Target, cytokinin riboside 5'-monophosphate phosphoribohydrolase from Kurthia zopfii: MKFLEACILKSIAVFCGSRFGVNPLFKVKAVELGKKLAENNITLIYGGANVGIMGLIADTVLAEGGKVIGVMPKSLEEREITHENLSELYIVDTMHERKQKMMDLSDGFIVYPGGIGTMEEYFEVFTWNMIGIIDKPCVLLNIEDYYTNLGKFLEQMCEEGFLNEAAFDKSILTDSIDEAIKIVTK

Starting binder, a 125-residue nanobody (VHH): DVQLVESGGGSVQAGGSLRLSCAASGKTSRIRTMGWFRQAPGKEREGVAAGTWIFGRTYYADSVKGRFTVSLDNAENTVYLQMNSLKPEDTALYYCAARETLKKGPLAPENYDYWGQGTQVTVSS

Predicted complex (target, then binder):
Amino acid sequence: MKFLEACILKSIAVFCGSRFGVNPLFKVKAVELGKKLAENNITLIYGGANVGIMGLIADTVLAEGGKVIGVMPKSLEEREITHENLSELYIVDTMHERKQKMMDLSDGFIVYPGGIGTMEEYFEVFTWNMIGIIDKPCVLLNIEDYYTNLGKFLEQMCEEGFLNEAAFDKSILTDSIDEAIKIVTK
Amino acid sequence: DVQLVESGGGSVQAGGSLRLSCAASGKTSRIRTMGWFRQAPGKEREGVAAGTWIFGRTYYADSVKGRFTVSLDNAENTVYLQMNSLKPEDTALYYCAARETLKKGPLAPENYDYWGQGTQVTVSS
Repeated sequence: MKFLEACILKSIAVFCGSRFGVNPLFKVKAVELGKKLAENNITLIYGGANVGIMGLIADTVLAEGGKVIGVMPKSLEEREITHENLSELYIVDTMHERKQKMMDLSDGFIVYPGGIGTMEEYFEVFTWNMIGIIDKPCVLLNIEDYYTNLGKFLEQMCEEGFLNEAAFDKSILTDSIDEAIKIVTK
Repeated sequence: DVQLVESGGGSVQAGGSLRLSCAASGKTSRIRTMGWFRQAPGKEREGVAAGTWIFGRTYYADSVKGRFTVSLDNAENTVYLQMNSLKPEDTALYYCAARETLKKGPLAPENYDYWGQGTQVTVSS
């Protein structure tokens, strides 16, 4: 009897917003990302909501036959409206536990255009990588130059001596979904 | 190594414009800053303008602010210097340079590792 070849499935967290944003390309690219995650047999790890970009990416992965795991804190269930059709759903007590659980479940992270909550998640992962608590790839998906000014600010941090260049080099940006997936699944 | 090739120099009357180009090739993945420098006869090489490779923060010498613009074309690995309202004192050999750091001193020549051959800009009265 031939043993099945071991298949190492990657799980990728996507940090994204509970809104759609104004630029219609944010929806278009979210659908593209969801399709490519499913095509590459990548489990989506996300916040568990069925609203905004969060819901759109999750729905797309599910529609393409992919696996989606949500992590929803009790404190946000009313605001984010829990998605009811996920492959798995973890309910945690706090936002801190949500972020910890998402990090534990994920092999890498894609940061989609979003708001302050998305930025909080990015900076936590960036800091944890910088100080060595984790060693997992994290990519800012720079659709329509959404993150270009953030990148300039990170360069300013380096210039003023608040961020060293080794830490800056851990900041990875691309506007290519294919490149983002390649980076986070290495 | 990084290779830098400048082009676009020439002669122009005062008040005119020129656009310099610098194509980077080789091991460019570690470049963080590109700069334009110039050296007039009998003078030391001085910083003119610089830009960060990835996000395009810009720096200018006081003598060229408002007249010169540095820009980057990531798709072509090329940096440009648009020089408007040229003056006779802008006459110099212009060099493209690259460095692998984001630290202070983007207009200081001693902070740069890779240099082009230079292109002459001559501004007549």

The site is largely helical. It combines the target's acidic Glu155, Glu159, Glu165 and Asp169 with a less polar surface that includes Gly151, Cys158, Phe168 and, on a strand, Leu173. The nanobody meets it with all three binding loops, CDR1, CDR2 and CDR3. Numbering is sequential along each chain and follows no antibody scheme; every residue named with a number above 125 belongs to the target.

All structures and binding outcomes here are computed predictions, and experiments might show something different. Each round modifies the current lead, which is initially the starting binder.

## Round 1: position 55

Binder phenylalanine 55 to glutamine replaces a CDR2 ring that rests against target Thr148, Gly151, Lys152, Glu155, Phe168 and Leu173. With this substitution, the binder is predicted to bind less tightly, and it is not kept. No reliable bound arrangement emerges, but a flexible polar amide probably covers this surface less well than a broad ring.

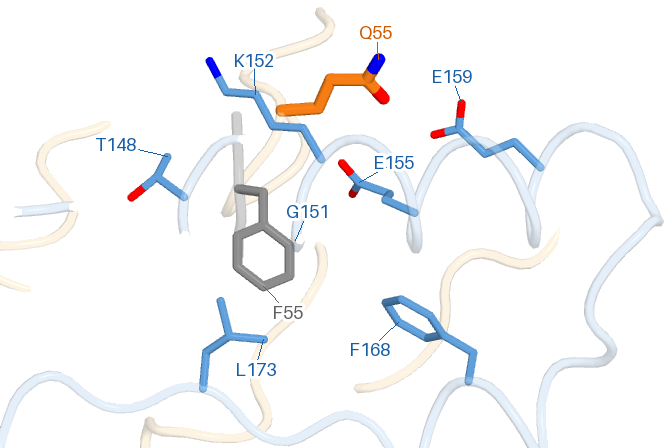
Phenylalanine 55 to glutamine, with the old side chain gray, the new one orange, and target residues including Lys152, Phe168 and Leu173 blue. Each close-up shows one of several predicted models, with close polar atoms joined by dashes; only those that persist from model to model count as bonds in the text.

## Round 2: positions 32 and 57

Arginine 32 to glutamine (CDR1) and arginine 57 to tryptophan (CDR2) replace the binder's salt-bridge partners for target Asp169 and Glu159, respectively. Carrying both, the binder forms a weaker predicted interaction than the current lead, which stays. Its placement is uncertain. Losing two positive charges beside an acidic surface may matter, though neither substitution is isolated.

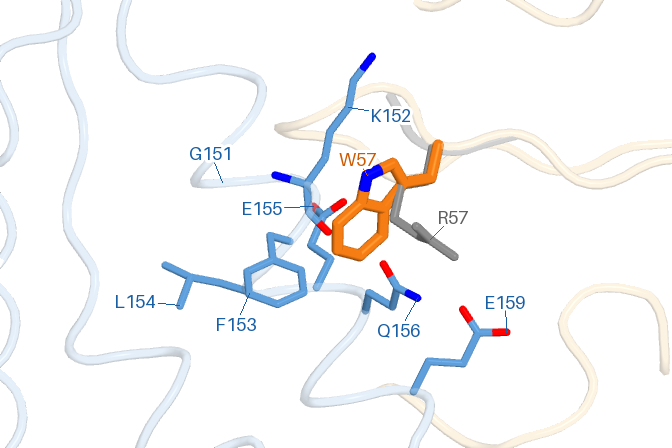
Arginine 57 to tryptophan, overlaid on the earlier pose near target Lys152, Gln156 and Glu159.

## Round 3: positions 32 and 55

Arginine 32 to glutamate reverses the charge facing target Asp169, while phenylalanine 55 to tyrosine adds a hydroxyl to the ring touching Phe168 and Leu173. Versus the current lead, the pair is predicted to bind worse and is dropped. The new contacts are unresolved; repulsion between binder Glu32 and target Asp169 is one possible cause.

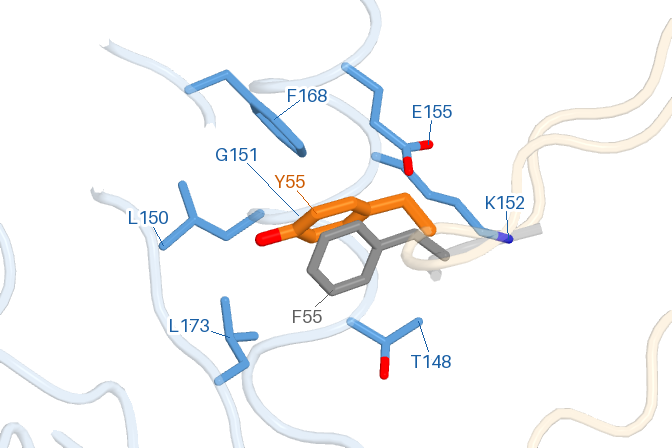
Phenylalanine 55 to tyrosine, overlaid on the earlier pose beside target Gly151, Phe168 and Leu173.

## Round 4: position 52

Threonine 52 to asparagine alters a CDR2 residue that lies against target Glu155 and hydrogen-bonds to it. With asparagine included, the binder is expected to underperform the current lead, so threonine stays. The model gives no dependable geometry, but the longer amide may misplace the hydrogen-bond donor.

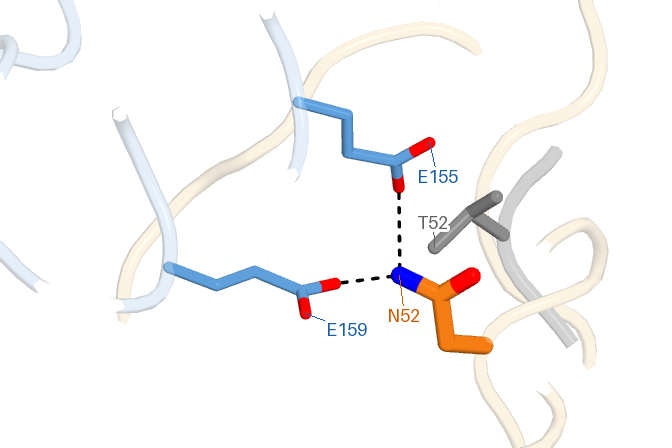
Threonine 52 to asparagine, with target Glu155 and Glu159.

## Round 5: positions 55 and 103

Phenylalanine 55 to leucine changes the ring on target Phe168 and Leu173, and lysine 103 to arginine changes a CDR3 residue that only grazes Glu165. The pair weakens predicted affinity and is set aside. No clear binding mode results. Leucine may be too small to replace the ring, although Arg103 could also contribute.

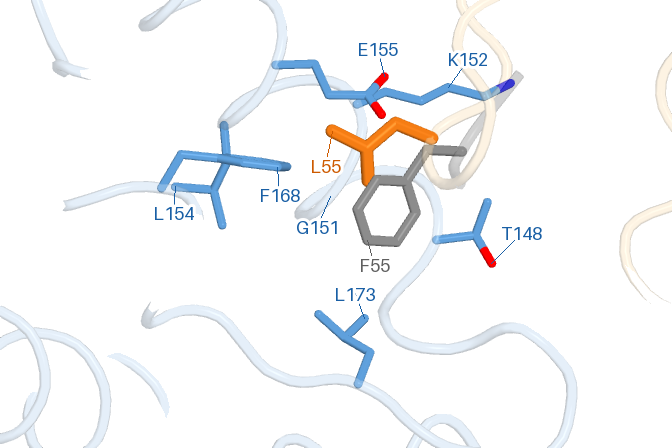
Phenylalanine 55 to leucine, overlaid on the earlier pose near target Lys152, Phe168 and Leu173.

## Round 6: positions 102 and 103

Leucine 102 to isoleucine accompanies lysine 103 to arginine. Binder Leu102 nestles against target Glu155, Cys158 and Phe168, and its backbone hydrogen-bonds to Glu165. With both substitutions, the modelled binder holds less tightly, and neither is kept. Its position is poorly defined. Isoleucine's branching near the backbone may spoil the fit, but Arg103 again confounds the comparison.

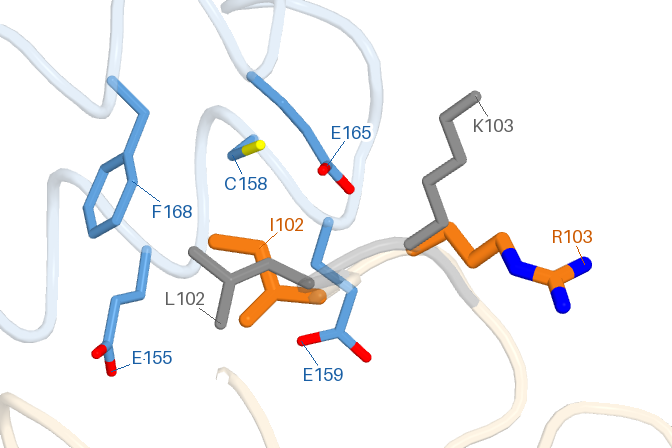
Leucine 102 to isoleucine and lysine 103 to arginine, with target Cys158, Glu165 and Phe168.

## Round 7: position 104

Lysine 104 to glutamate reverses a CDR3 charge lying against target Glu159. Carrying it, the binder forms a weaker computed interaction than the current lead, which stands. No trustworthy complex is obtained, but repulsion from target Glu159 and Glu160 is a likely explanation.

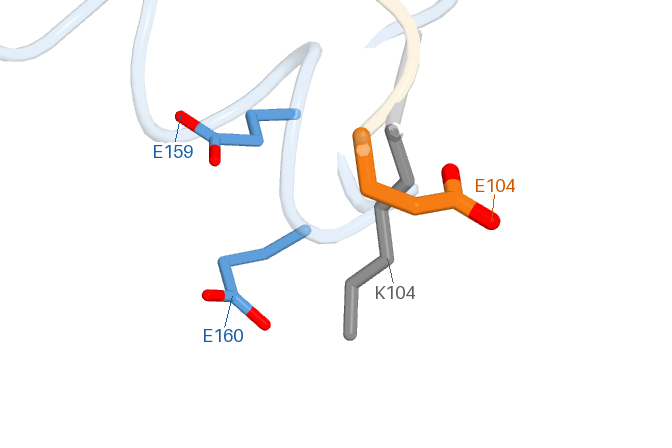
Lysine 104 to glutamate, with target Glu159 and Glu160.

## Round 8: position 101

Threonine 101 to serine removes a methyl group from a CDR3 residue hydrogen-bonded to target Glu165. Versus the current lead, the variant is predicted to bind worse and is discarded. Its contacts cannot be assigned. Since serine keeps the hydroxyl, threonine's methyl may help orient that group or shape the loop.

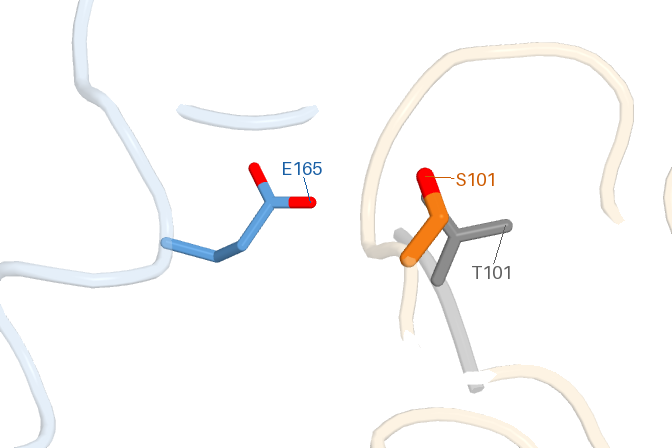
Threonine 101 to serine, with target Glu165.

## Round 9: position 56

Glycine 56 to aspartate adds a side chain where CDR2 just brushes target Lys152 and Glu155. With aspartate present, the binder is expected to fall behind the current lead, so glycine remains. There are no reliable contacts to explain this; the loop may need glycine's backbone freedom or tolerate negative charge poorly.

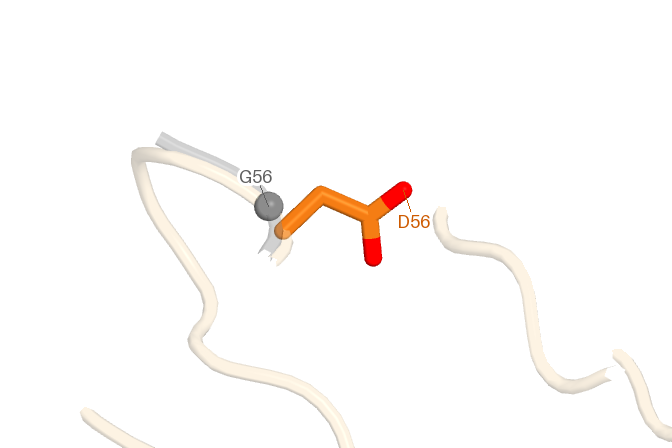
Glycine 56 to aspartate, with no target residue near enough to be drawn.

## Round 10: positions 52 and 104

Threonine 52 to lysine and lysine 104 to aspartate change binder residues that touch target Glu155 and Glu159, respectively. Together they lower predicted affinity and are not retained. The bound structure is uncertain, but the result echoes rounds 4 and 7, with the Thr52 hydroxyl removed and an acid placed near target glutamates.

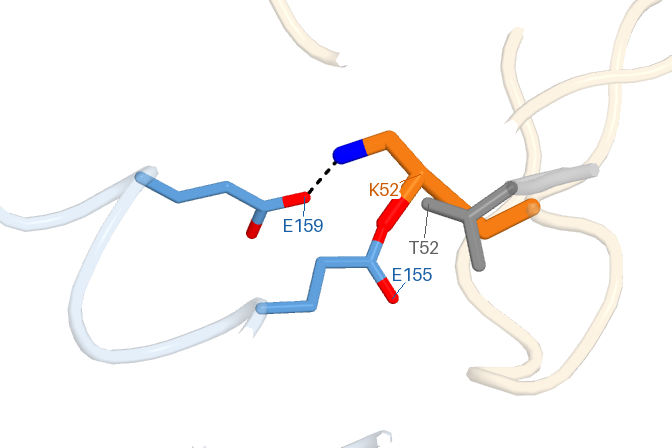
Threonine 52 to lysine, with target Glu155 and Glu159.

## Round 11: positions 55 and 101

Phenylalanine 55 to histidine and threonine 101 to lysine replace the ring on target Phe168 and the hydroxyl bonded to Glu165. With these substitutions, binding is predicted to be looser, and the current lead is unchanged. The variant finds no convincing placement. A smaller, more polar ring or an overlong lysine could be responsible.

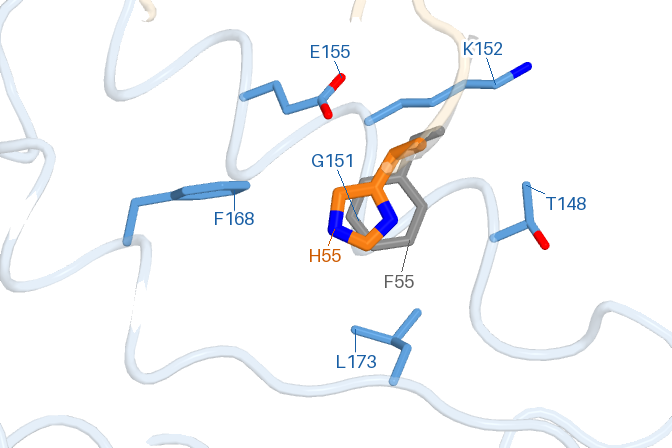
Phenylalanine 55 to histidine, with target Gly151, Phe168 and Leu173.

## Round 12: positions 101 and 102

Threonine 101 to valine removes the hydroxyl facing target Glu165, and leucine 102 to methionine alters the side chain on Cys158 and Phe168. Carrying both, the binder forms a weaker modelled interaction, and both are dropped. The new geometry is unclear; a missing hydrogen bond and methionine's flexibility are both plausible costs.

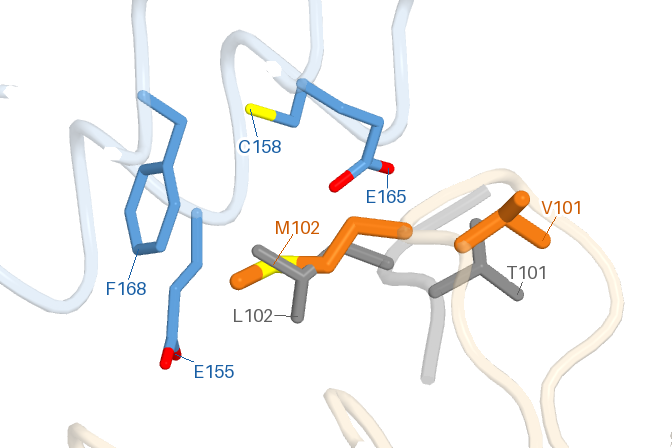
Threonine 101 to valine and leucine 102 to methionine, with target Cys158, Glu165 and Phe168.

## Round 13: position 54

Isoleucine 54 to lysine changes a CDR2 residue in marginal contact with target Glu155. Versus the current lead, the variant is predicted to bind better, and it takes over. Binder Lys54 lies along target Phe168 and hydrogen-bonds to both the backbone and side chain of Ser171. Its long carbon chain and terminal amine probably suit this pairing of nonpolar and polar surfaces. Elsewhere, binder Arg32 gains contact with Glu165, while Lys104 loses its packing against Glu159.

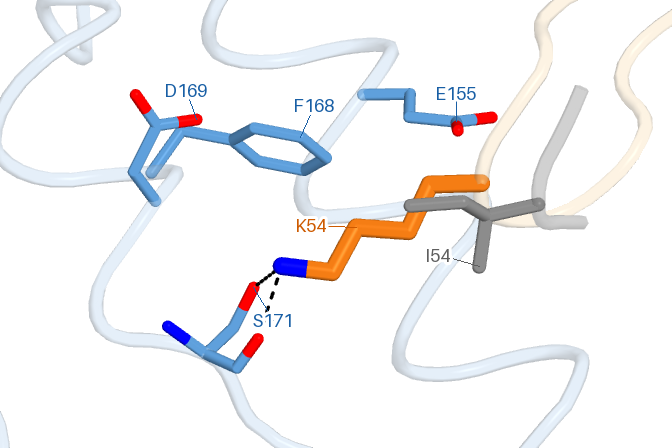
Isoleucine 54 to lysine, with target Glu155, Phe168, Asp169 and Ser171.

## Round 14: position 55

Phenylalanine 55 to aspartate replaces the ring covering target Gly151, Lys152, Glu155, Phe168 and Leu173. With aspartate included, the binder is expected to fall far short of the current lead, so phenylalanine stays. No credible bound arrangement appears. A short carboxylate probably forfeits the nonpolar packing while bringing like charge close to Glu155.

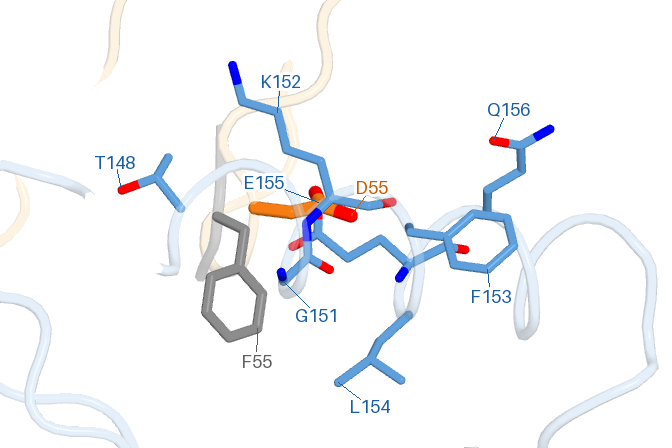
Phenylalanine 55 to aspartate, overlaid on the earlier pose near target Gly151, Lys152 and Glu155.

## Round 15: position 32

Arginine 32 to tyrosine replaces a residue that touches target Glu165 and forms a salt bridge with Asp169. The substitution improves predicted affinity and joins Lys54 in the current lead. Binder Tyr32 contacts Glu165, Phe168 and Asp169 and hydrogen-bonds to Asp169, suggesting that ring packing plus a polar bond outweighs the salt bridge. Binder Lys104 also regains its packing against Glu159 and forms a salt bridge with Glu160.

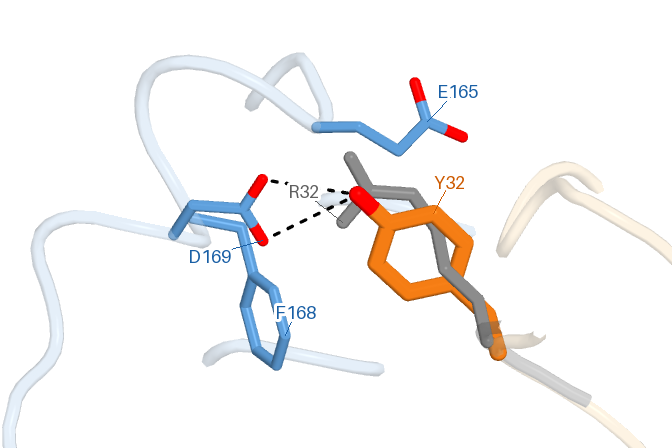
Arginine 32 to tyrosine, with target Glu165, Phe168 and Asp169.

## Round 16: positions 55 and 58

Phenylalanine 55 to tyrosine extends the ring on target Phe168 and Leu173, and threonine 58 to glutamate changes a CDR2 residue with no persistent target contact. With both, the binder is predicted to bind about as tightly, and the current lead stays. Tyr55 preserves the ring's contacts and adds hydrogen bonds to target Ser171, while Glu58 remains unengaged. However, binder Lys54 loses a hydrogen bond to Ser171, and Lys104 loses its Glu159 packing and Glu160 salt bridge. The gains and losses may cancel.

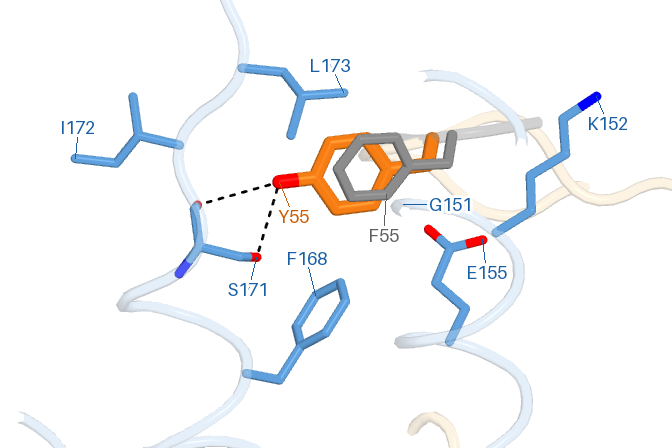
Phenylalanine 55 to tyrosine, with target Phe168, Ser171 and Leu173.

## Round 17: positions 53 and 104

Tryptophan 53 to arginine changes a CDR2 residue without stable target contact, and lysine 104 to glycine removes the side chain engaging Glu159 and Glu160. Carrying both, the binder forms a stronger predicted interaction and becomes the current lead. Arg53 makes no lasting contact, and Gly104 keeps only the backbone hydrogen bond to Glu159. That target residue also loses its packing with binder Tyr59 and a backbone bond with Leu102. The contacts do not explain the gain, and neither substitution can be credited alone.

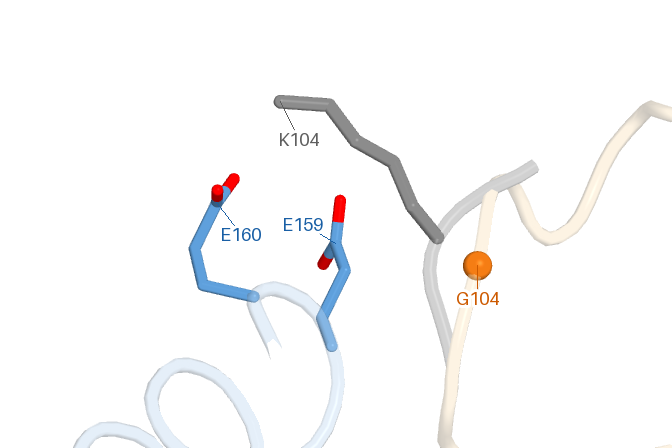
Lysine 104 to glycine, with target Glu159 and Glu160.

## Round 18: positions 57 and 59

Arginine 57 to threonine and tyrosine 59 to lysine change two CDR2 partners of target Glu159. Arg57 forms a salt bridge with it and touches Lys152, Glu155 and Gln156, while Tyr59 donates a hydrogen bond. Versus the current lead, the pair is predicted to bind better and is adopted. Lys59 now supplies the salt bridge to Glu159, and Thr57 hydrogen-bonds to Glu155. This division may serve the two glutamates better, although the substitutions are not tested separately.

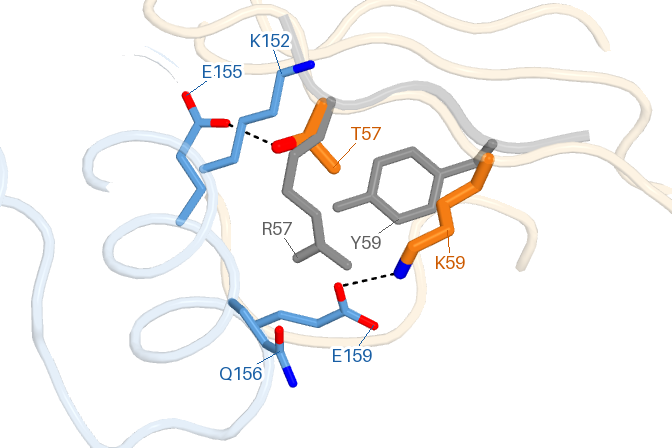
Arginine 57 to threonine and tyrosine 59 to lysine, with target Lys152, Glu155, Gln156 and Glu159.

## The resulting design

The best design comes from round 18 and is predicted to bind far better than the starting nanobody. Its new residues are Tyr32, Arg53, Lys54, Thr57, Lys59 and Gly104.

Final sequence: DVQLVESGGGSVQAGGSLRLSCAASGKTSRIYTMGWFRQAPGKEREGVAAGTRKFGTTKYADSVKGRFTVSLDNAENTVYLQMNSLKPEDTALYYCAARETLKGGPLAPENYDYWGQGTQVTVSS

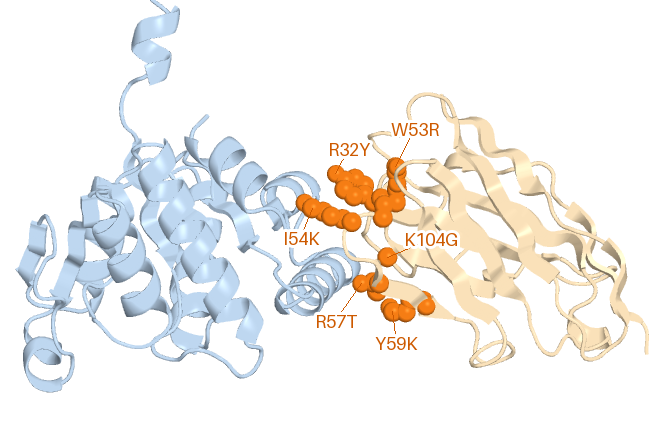
The whole final complex, with the target pale blue, the binder pale orange, and side chains that differ from the start as orange spheres.

## What the target wants

The predictions favor a binder that surrounds target Phe168 with nonpolar surface. Binder position 55 calls for a large aromatic ring: phenylalanine serves, and tyrosine appears tolerated in one pairing. Leu102 covers the neighboring Cys158, while Tyr32 and Lys54 combine packing against Phe168 with hydrogen bonds to Asp169 and Ser171, respectively.

Around this core, they favor well-placed partners for the target's glutamates: Thr52 and Thr57 for Glu155, Lys59 for Glu159, and Thr101 for Glu165. Binder position 104 can bond to Glu159 through its backbone alone, so glycine suffices there, at least alongside Arg53.

The predictions disfavor glutamine and especially aspartate at position 55, acidic residues at 56 and 104, and even modest replacements of Thr52 or Thr101. Glutamate at 32 and alternatives to Leu102 also look unfavorable, although that evidence comes only from paired substitutions.